A glutamine on a helix is the landmark of this site: a side chain that can both give and take hydrogen bonds, set among greasy neighbors. It belongs to CutA from *Granulibacter bethesdensis*, one of a family of small proteins linked to metal tolerance in bacteria. The binder is a 72-residue minibinder, a bundle of three helices with a loose N-terminal tail.

Target, CutA: MTEEKPVVVYATCADEEEARRIGRALIEACLAACVNMRPHTAIYRWNGQIEEGAEFGLLIKTTASQQEAAMALIRQMHSYELPGILCLHVAGGDPAYLQWICDNAGGQR

Starting binder: GPPKRPRKKSEERREAAEMATRFIKRLRSKKRKGEPASLEDEAELKELLKIAKKDKDFAIFFMAALKNIANQ

A model of the two together, with the target as the first chain:
């Protein structure tokens, strides 16, 4: 058993600029090791209608001990009243990469 | 898309977070160089802690970020 566990926080943003602002802030605040940004199309029900729109997703590589703070920063900066924010467990992965996430989620030493 | 927060409130929350992250970045840089915090840094910390007392999300991320600097 290790003392730290890698996780991925997934968040959806309204557009690329918002995703970039939030992603940079997470790195600068030492709450994530890495953030991936990706465009996607969301399909969802809202006010009784099915809506479809372009968004940007964030995959935030961090640790179990940092995840609450990372999600709080996302909520603080997010334009949506109810942003999509999930914490995903990492079932496994390349050991060197998992170690790198754990070594760097609190900022490079 | 999902409803957005009122623009003024959203901007205020984002601006507070950006001020905090710039402060964290500055303190990390000073710690790496062995430089002490200035009187201006101490004053800014007091202002950021006032925000943390009234905003739970801000407090959660800001206190964690400060702890991470202390552990570096």
């Amino acid at each position: 058993m290790t003392e730290e566990k890698p996780v991925v926080v997934y968040a959806t943003c309204a557009d690329e600029e918002e995703a970039r602002r939030i992603g940079r802030a997470l790195i600068e605040a030492c709450l994530a090791a890495c953030v991936n940004m990706r465009p996607h199309t969301a399909i969802y029900r809202w006010n009784g209608q099915i809506e479809e729109g372009a968004e940007f997703g964030l995959l935030i590589k961090t640790t179990a001990s940092q995840q609450e703070a990372a999600m709080a920063l996302i909520r603080q900066m997010h334009s949506y009243e109810l942003p999509g924010i999930l914490c995903l467990h990492v079932a496994g992965g390349d050991p060197a990469y998992l170690q790198w996430i754990c070594d760097n989620a609190g900022g490079q030493r | 898309g999902p409803p957005k927060r009122p623009r003024k409130k959203s901007e205020e929350r984002r601006e507070a977070a950006e001020m905090a992250t710039r402060f964290i970045k500055r303190l990390r840089s000073k710690k790496r160089k062995g430089e002490p915090a200035s009187l201006e840094d101490e004053a800014e910390l007091k202002e950021l802690l006032k925000i943390a007392k009234k905003d739970k999300d801000f407090a959660i991320f800001f206190m964690a970020a400060l702890k991470n600097i202390a552990n570096q």

The glutamine is the target's Q76. Around it lie A69, A72, L73 and M77, with charged R21, E28, E68 and R75 close by. The strand residues Y44 and W46 and the loop from H78 to E81 complete the surface. In the starting design, the binder's helix 1 and helix 3 cover the target's helices, while its N-terminal tail runs along the loop and strands. Every structure here, and every effect on binding, comes from a computation and not from an experiment.

The first design makes three changes to the start: R5I, F61K and A64L. Together they are predicted to badly destabilize the complex with the target, so the start remains the baseline. In it, R5 in the tail rests on the target's E81, F61 on helix 3 covers A69, L73 and Q76, and A64 only grazes L31 and A69. The variant's modelled position is too uncertain to read new contacts from. A lysine's charge probably suits the greasy patch under F61 poorly, but the three changes can't be separated.

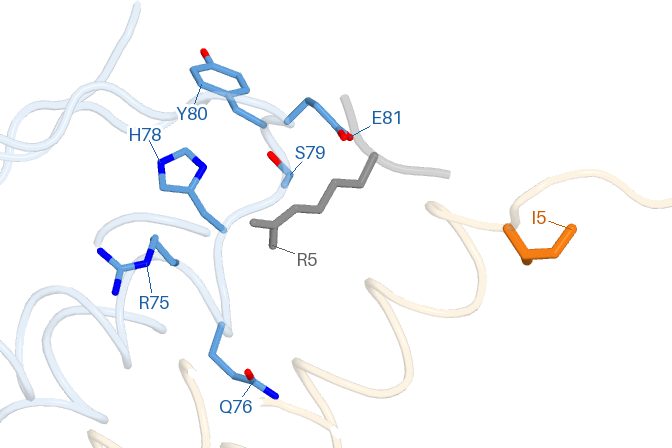
R5I, laid onto the earlier design's pose, near the target's R75, Q76, H78, S79, Y80 and E81; old side chain gray, new one orange, target blue. Throughout, dashed lines are the polar contacts of just the one model drawn; the text goes by what most predictions agree on, which may be fewer bonds.

Next come P3K in the tail and I60T on helix 3. Checked in silico, the pair looks like a wash, and the baseline stays put. P3 sits on the target's W46; K3 only skims Y44, W46, Y80 and L82. I60 covers E68, A69 and A72, and T60 keeps E68 and A72. Threonine is smaller but still seems to fill enough of that spot.

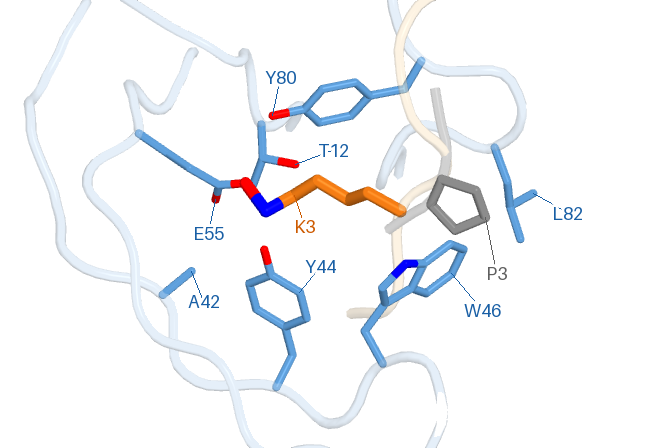
P3K with the target's T12, A42, Y44, W46, E55, Y80 and L82.

Now D55T, in the loop before helix 3, is paired with F61V. If the binder undergoes both, its complex with the target is predicted to form far less readily, and the baseline is kept. D55 brushes Q76, while T55 touches nothing steadily. V61 holds L73 and reaches A72 but gives up A69 and Q76. On helix 1, T21 loses A25 and I24 loses A29, and R13's side chain trades Q76's side chain for its backbone. Valine is probably too small to fill the space of a phenylalanine.

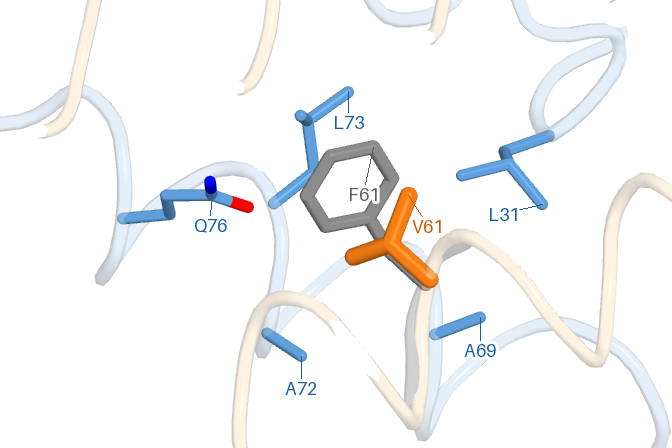
F61V with the target's L31, A69, A72, L73 and Q76.

The next design combines P3E with two helix 1 changes, A16G and I24V. Under these, predicted affinity for the target roughly holds steady, and the baseline doesn't move. E3 leaves W46 and skims Y80 and L82, G16 loses a light touch on Q76, and V24 still rests on A29, as I24 did. R13 loses both its hydrogen bonds to Q76, while D57 gains contact there. The contacts don't explain why losing those bonds costs so little.

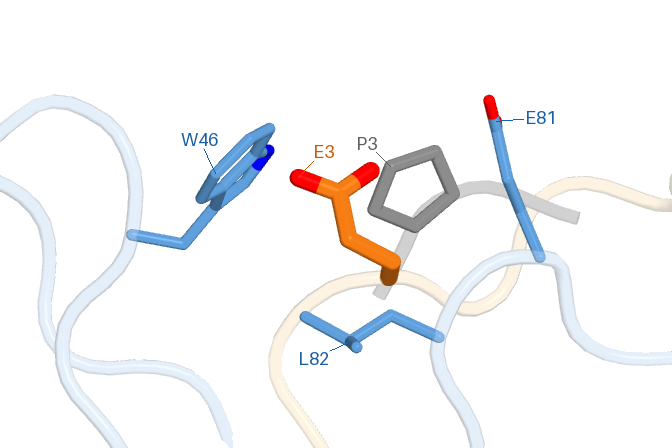
P3E with the target's W46, E81 and L82.

S10Y and A16L on helix 1 join D57V on helix 3. If I had to sum up the three in a word, the prediction would be neutral, so the baseline stands. S10 barely meets H78 and S79; Y10 lies against both and hydrogen-bonds to R21. L16 grazes Q76 just as A16 did. D57 has a salt bridge with R75, which V57 can't make, though it still covers A72 and R75 and adds Q76. The tyrosine's new contacts may offset the lost salt bridge.

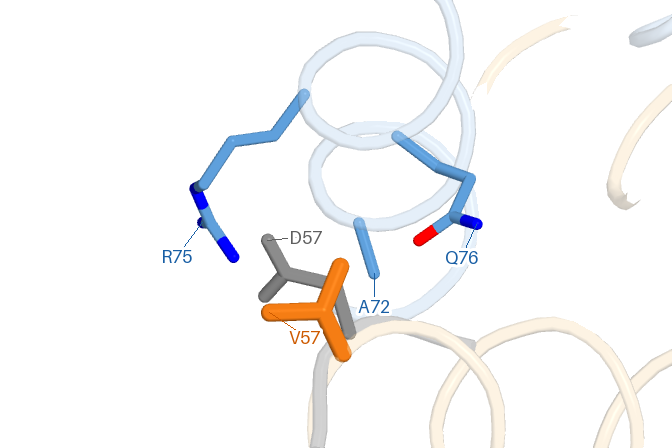
D57V with the target's A72, R75 and Q76.

P6E in the tail comes with F61Y. The pair is predicted to strongly destabilize the complex with the target, and the baseline is unchanged. Y61 keeps A69, L73 and Q76 and even adds A72, so its contacts don't explain the drop. P6 grazes E81, but E6 has no steady contact; R5 also lets go of E81, and R14 of R21, while E18 gains a salt bridge with R21. A second negative charge near E81 may push the tail away.

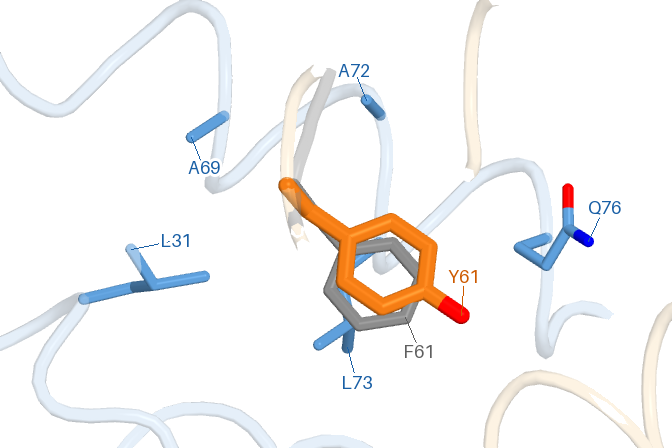
F61Y with the target's L31, A69, A72, L73 and Q76.

Three helix 1 changes follow: R14H, I24P and K25R. Checked in silico, the set looks like a severe binder downgrade, and the baseline holds. R14 sits near R21, a like charge, and touches M77. H14 keeps both contacts and adds hydrogen bonds to R21 and to M77's backbone. R25 brushes E28 as K25 did. P24 loses A29, R28 loses C30, and R13's side chain loses its bond to Q76. Proline disrupts helices, a likely cause, though not an isolated one.

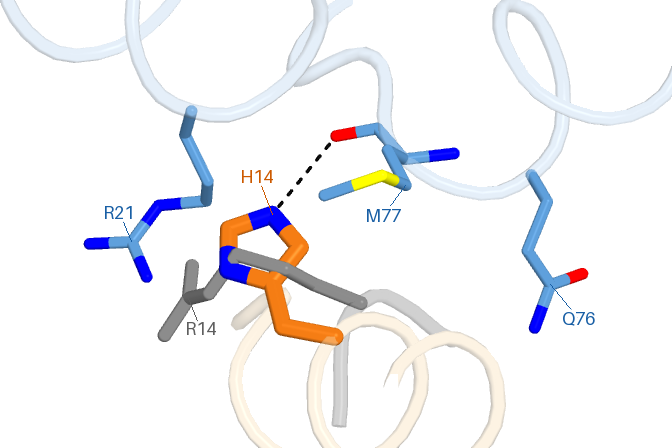
R14H with the target's R21, Q76 and M77.

T21I and K25M both sit on helix 1. If the binder undergoes them, its complex with the target is predicted to form more readily, and both are carried forward into a new baseline. T21 rests on A25; I21 covers A25, E28 and L73. K25 only brushes E28, while M25 lies against it. R7's side chain also gains a hydrogen bond to E81's backbone, although I24 and A65 lose A29 and F61 loses A69. Larger nonpolar side chains probably cover this surface better.

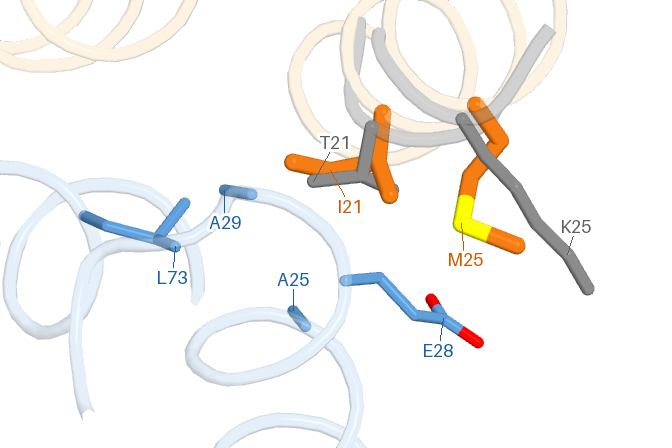
T21I and K25M with the target's A25, E28, A29 and L73.

On that baseline, R14Q and R28Q remove two positive charges from helix 1. Predicted affinity for the target stays about level, so neither is adopted. Q14 hydrogen-bonds to R21 but gives up M77. R28 rests on C30, which Q28 only skims along with E28, and D55 loses a hydrogen bond to Q76. Easing the like-charge contact between R14 and R21 may make up for what is lost.

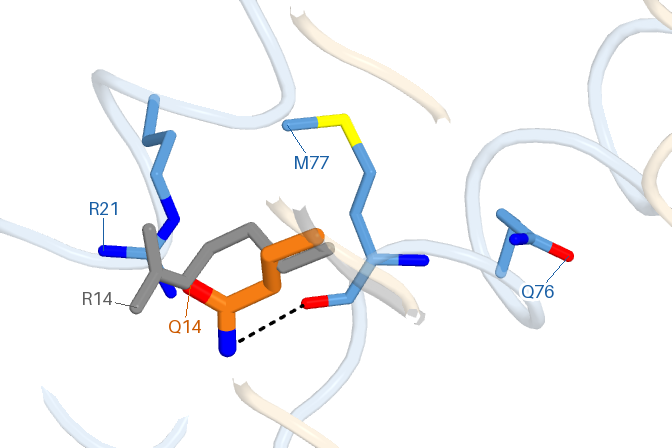
R14Q with the target's R21, Q76 and M77.

R7S in the tail is then paired with F61L. In a word, the prediction is worse, and the baseline stays. R7 pairs backbone to backbone with S79, and its side chain hydrogen-bonds to the backbone of Y80 and E81. S7 keeps only the S79 pairing. L61 still covers A72, L73 and Q76. Serine is probably too short to replace arginine's reach, but F61L may contribute.

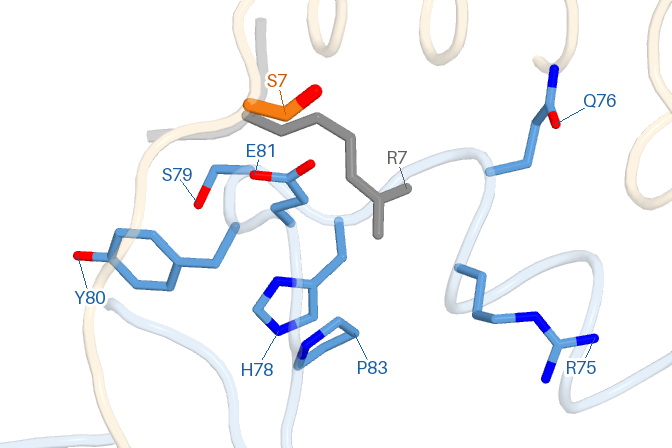
R7S with the target's R75, Q76, H78, S79, Y80, E81 and P83.

R7S returns, this time with F61M. The two are predicted to destabilize the complex with the target, so the baseline is retained. S7 now has no steady contact at all, and M61 keeps L73 but not A72 or Q76. R13's backbone and D55 each lose a hydrogen bond to Q76. The loss of arginine's long, charged side chain again looks costly, though both designs with R7S also alter F61.

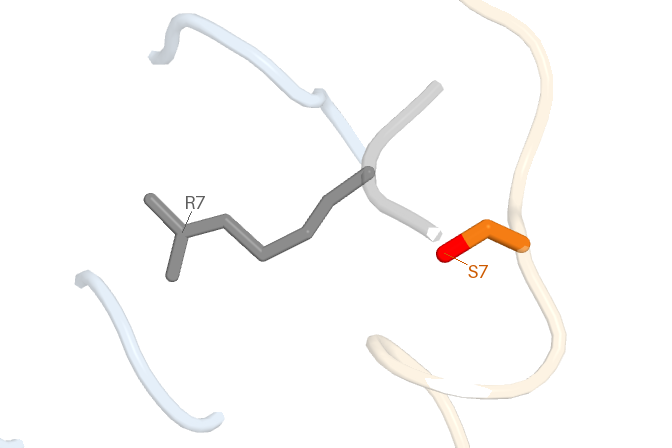
R7S, with no target residue close enough to be drawn.

P3K comes back, now with D55N and M63F on helix 3. Checked in silico, the trio looks like a binder upgrade, and all three changes join the baseline. K3 skims Y44, W46 and Y80 where P3 sat on W46. N55 keeps D55's hydrogen bond to Q76, without the charge. Residue 63 touches no part of the target before or after, and R14 loses M77. The contacts don't explain the gain, and no single change can claim it.

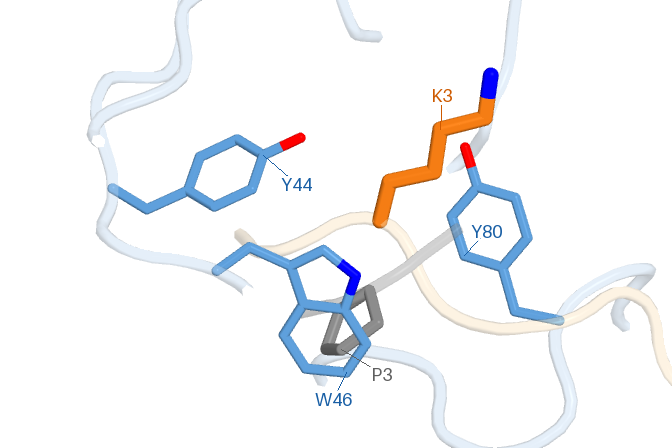
P3K with the target's Y44, W46 and Y80.

F61M is tried again, alongside I69V on helix 3. If the binder undergoes this pair, its complex with the target is predicted to form about as readily, and the baseline remains. M61 covers A72, L73 and Q76, one more residue than F61 does here, while I21 loses L73. Residue 69 has no steady contact either way. Methionine is long and nonpolar, which may let it stand in for phenylalanine.

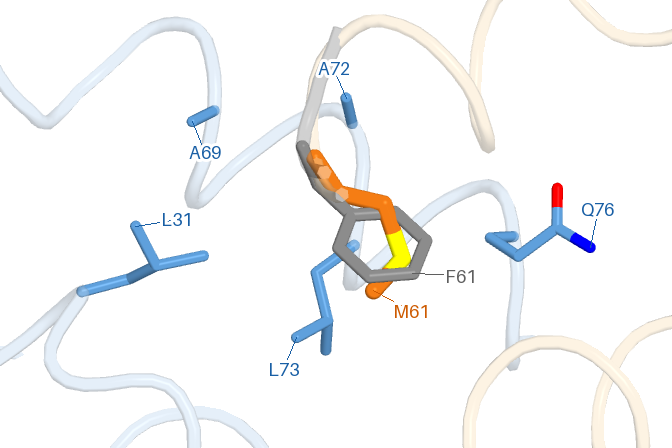
F61M with the target's L31, A69, A72, L73 and Q76.

P6V in the tail joins A17V and R28F on helix 1. Under these, predicted affinity for the target falls sharply, and none is kept. V6 grazes S79 and E81 like P6. V17 touches L73, Q76 and M77 where A17 meets only M77, but R13 loses its hydrogen bonds to R75's backbone and from its own backbone to Q76. F28 loses C30. The bulkier valine may crowd helix 1, though R28F could matter too.

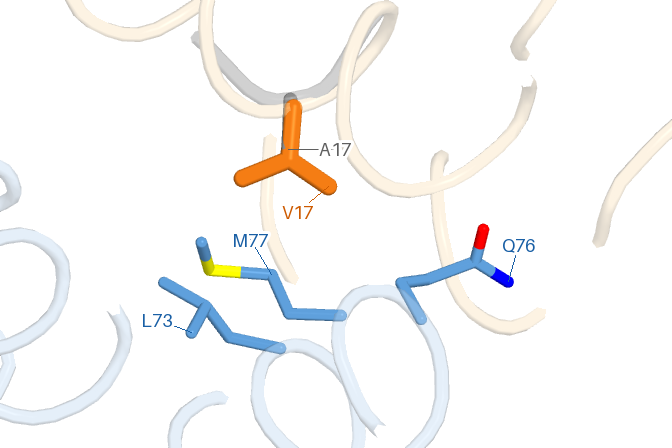
A17V with the target's L73, Q76 and M77.

E42K on helix 2 is combined with I69V. In a word, the prediction is neutral, and the baseline carries on. Neither position has a steady contact with the target, before or after. That distance probably explains why even a reversal of charge at 42 matters little.

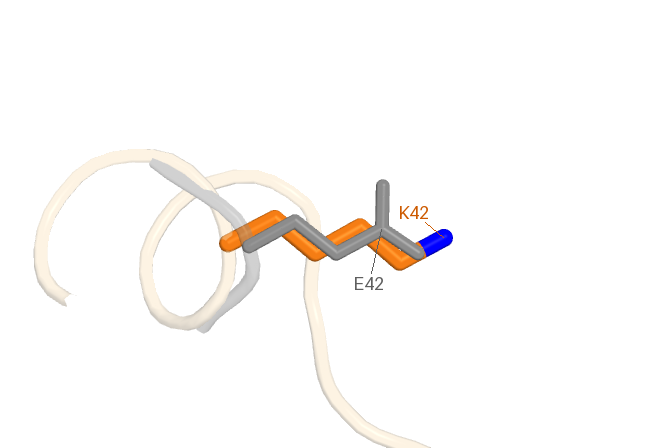
E42K, with no target residue close enough to be drawn.

P6R in the tail comes with M19Q on helix 1. The pair is predicted to leave the complex with the target essentially unchanged, so the baseline stays. P6 only grazes S79 and E81; R6 rests on S79 and hydrogen-bonds to it. Residue 19 has no steady contact in either version. The extra tail contact may simply add little to what R5 and R7 already provide.

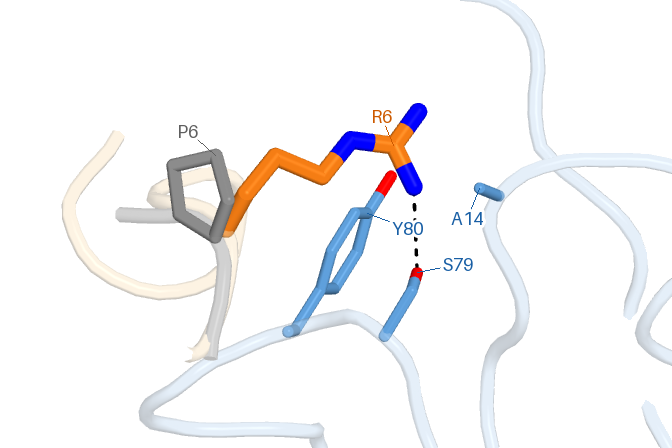
P6R with the target's A14, S79 and Y80.

R14S and A17Y are neighbors on helix 1. Checked in silico, they look like a major binder downgrade, and the baseline is kept. S14 no longer reaches R21. Y17 hydrogen-bonds to R21 and covers Q76 and M77, yet R13 loses the same two hydrogen bonds as with A17V, and I21 loses L73. A large side chain at 17 may again crowd the helix, but R14S is not ruled out.

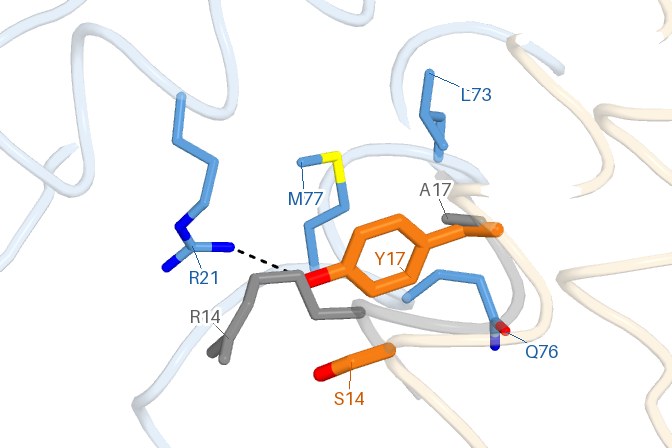
A17Y and R14S with the target's R21, L73, Q76 and M77.

R13V and A16F on helix 1 meet I60E on helix 3. If the binder undergoes all three, its complex with the target is predicted to form less readily, and the baseline is not replaced. R13 hydrogen-bonds to Q76 and to R75's backbone; V13 keeps only packing on Q76. F16 loses a light touch on Q76, and F58 lets go of it entirely. E60 covers E68, A69 and A72, but sets a negative charge beside E68. That repulsion and R13's lost bonds are both plausible costs.

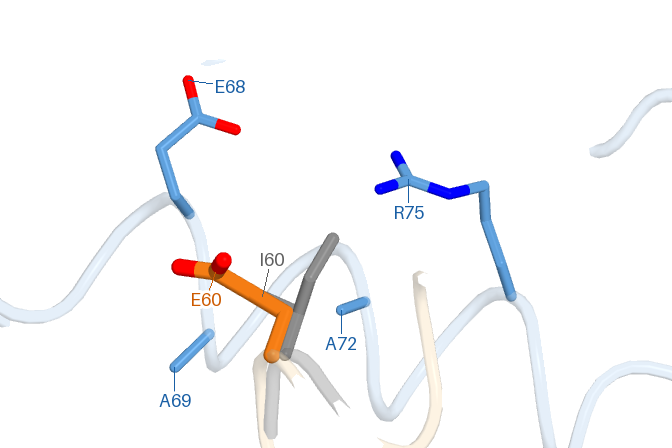
I60E with the target's E68, A69, A72 and R75.

The best design overall is therefore the start plus T21I, K25M, P3K, D55N and M63F, and it is predicted to bind better than the start.

Final binder: GPKKRPRKKSEERREAAEMAIRFIMRLRSKKRKGEPASLEDEAELKELLKIAKKNKDFAIFFFAALKNIANQ

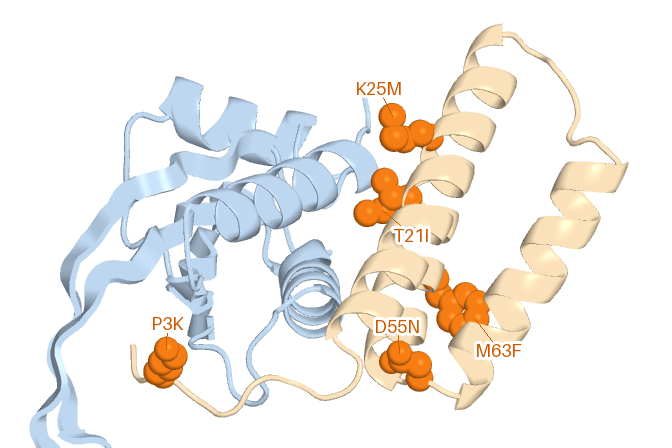
The whole final complex, target pale blue and binder pale orange, with the side chains that differ from the start as orange spheres.

What does this target want? The predictions favor a broad nonpolar side chain at binder position 61, over L73 and Q76. Phenylalanine serves well and methionine can match it, while lysine, valine and tyrosine all appear in designs that fall far, always with other changes. Positions 21 and 25 favor isoleucine and methionine as a pair, over A25, E28 and L73. Position 17 seems to want a small residue, since both larger ones come with steep losses.

Around Q76 and the neighboring loop, polar reach counts. Arginine at 13 and 7 is the safer choice, and asparagine at 55 keeps a hydrogen bond to Q76. N68, never varied, also bonds to Q66 and to C30's backbone. Position 60 accepts isoleucine or threonine, but a negative charge near E68 is a risk, as is one near E81. Proline inside helix 1 is best avoided. Position 3 is forgiving, and so are 42 and 69, which lie away from the target. Most of these changes were tested in company, so each lesson is a lead to test alone, not a rule.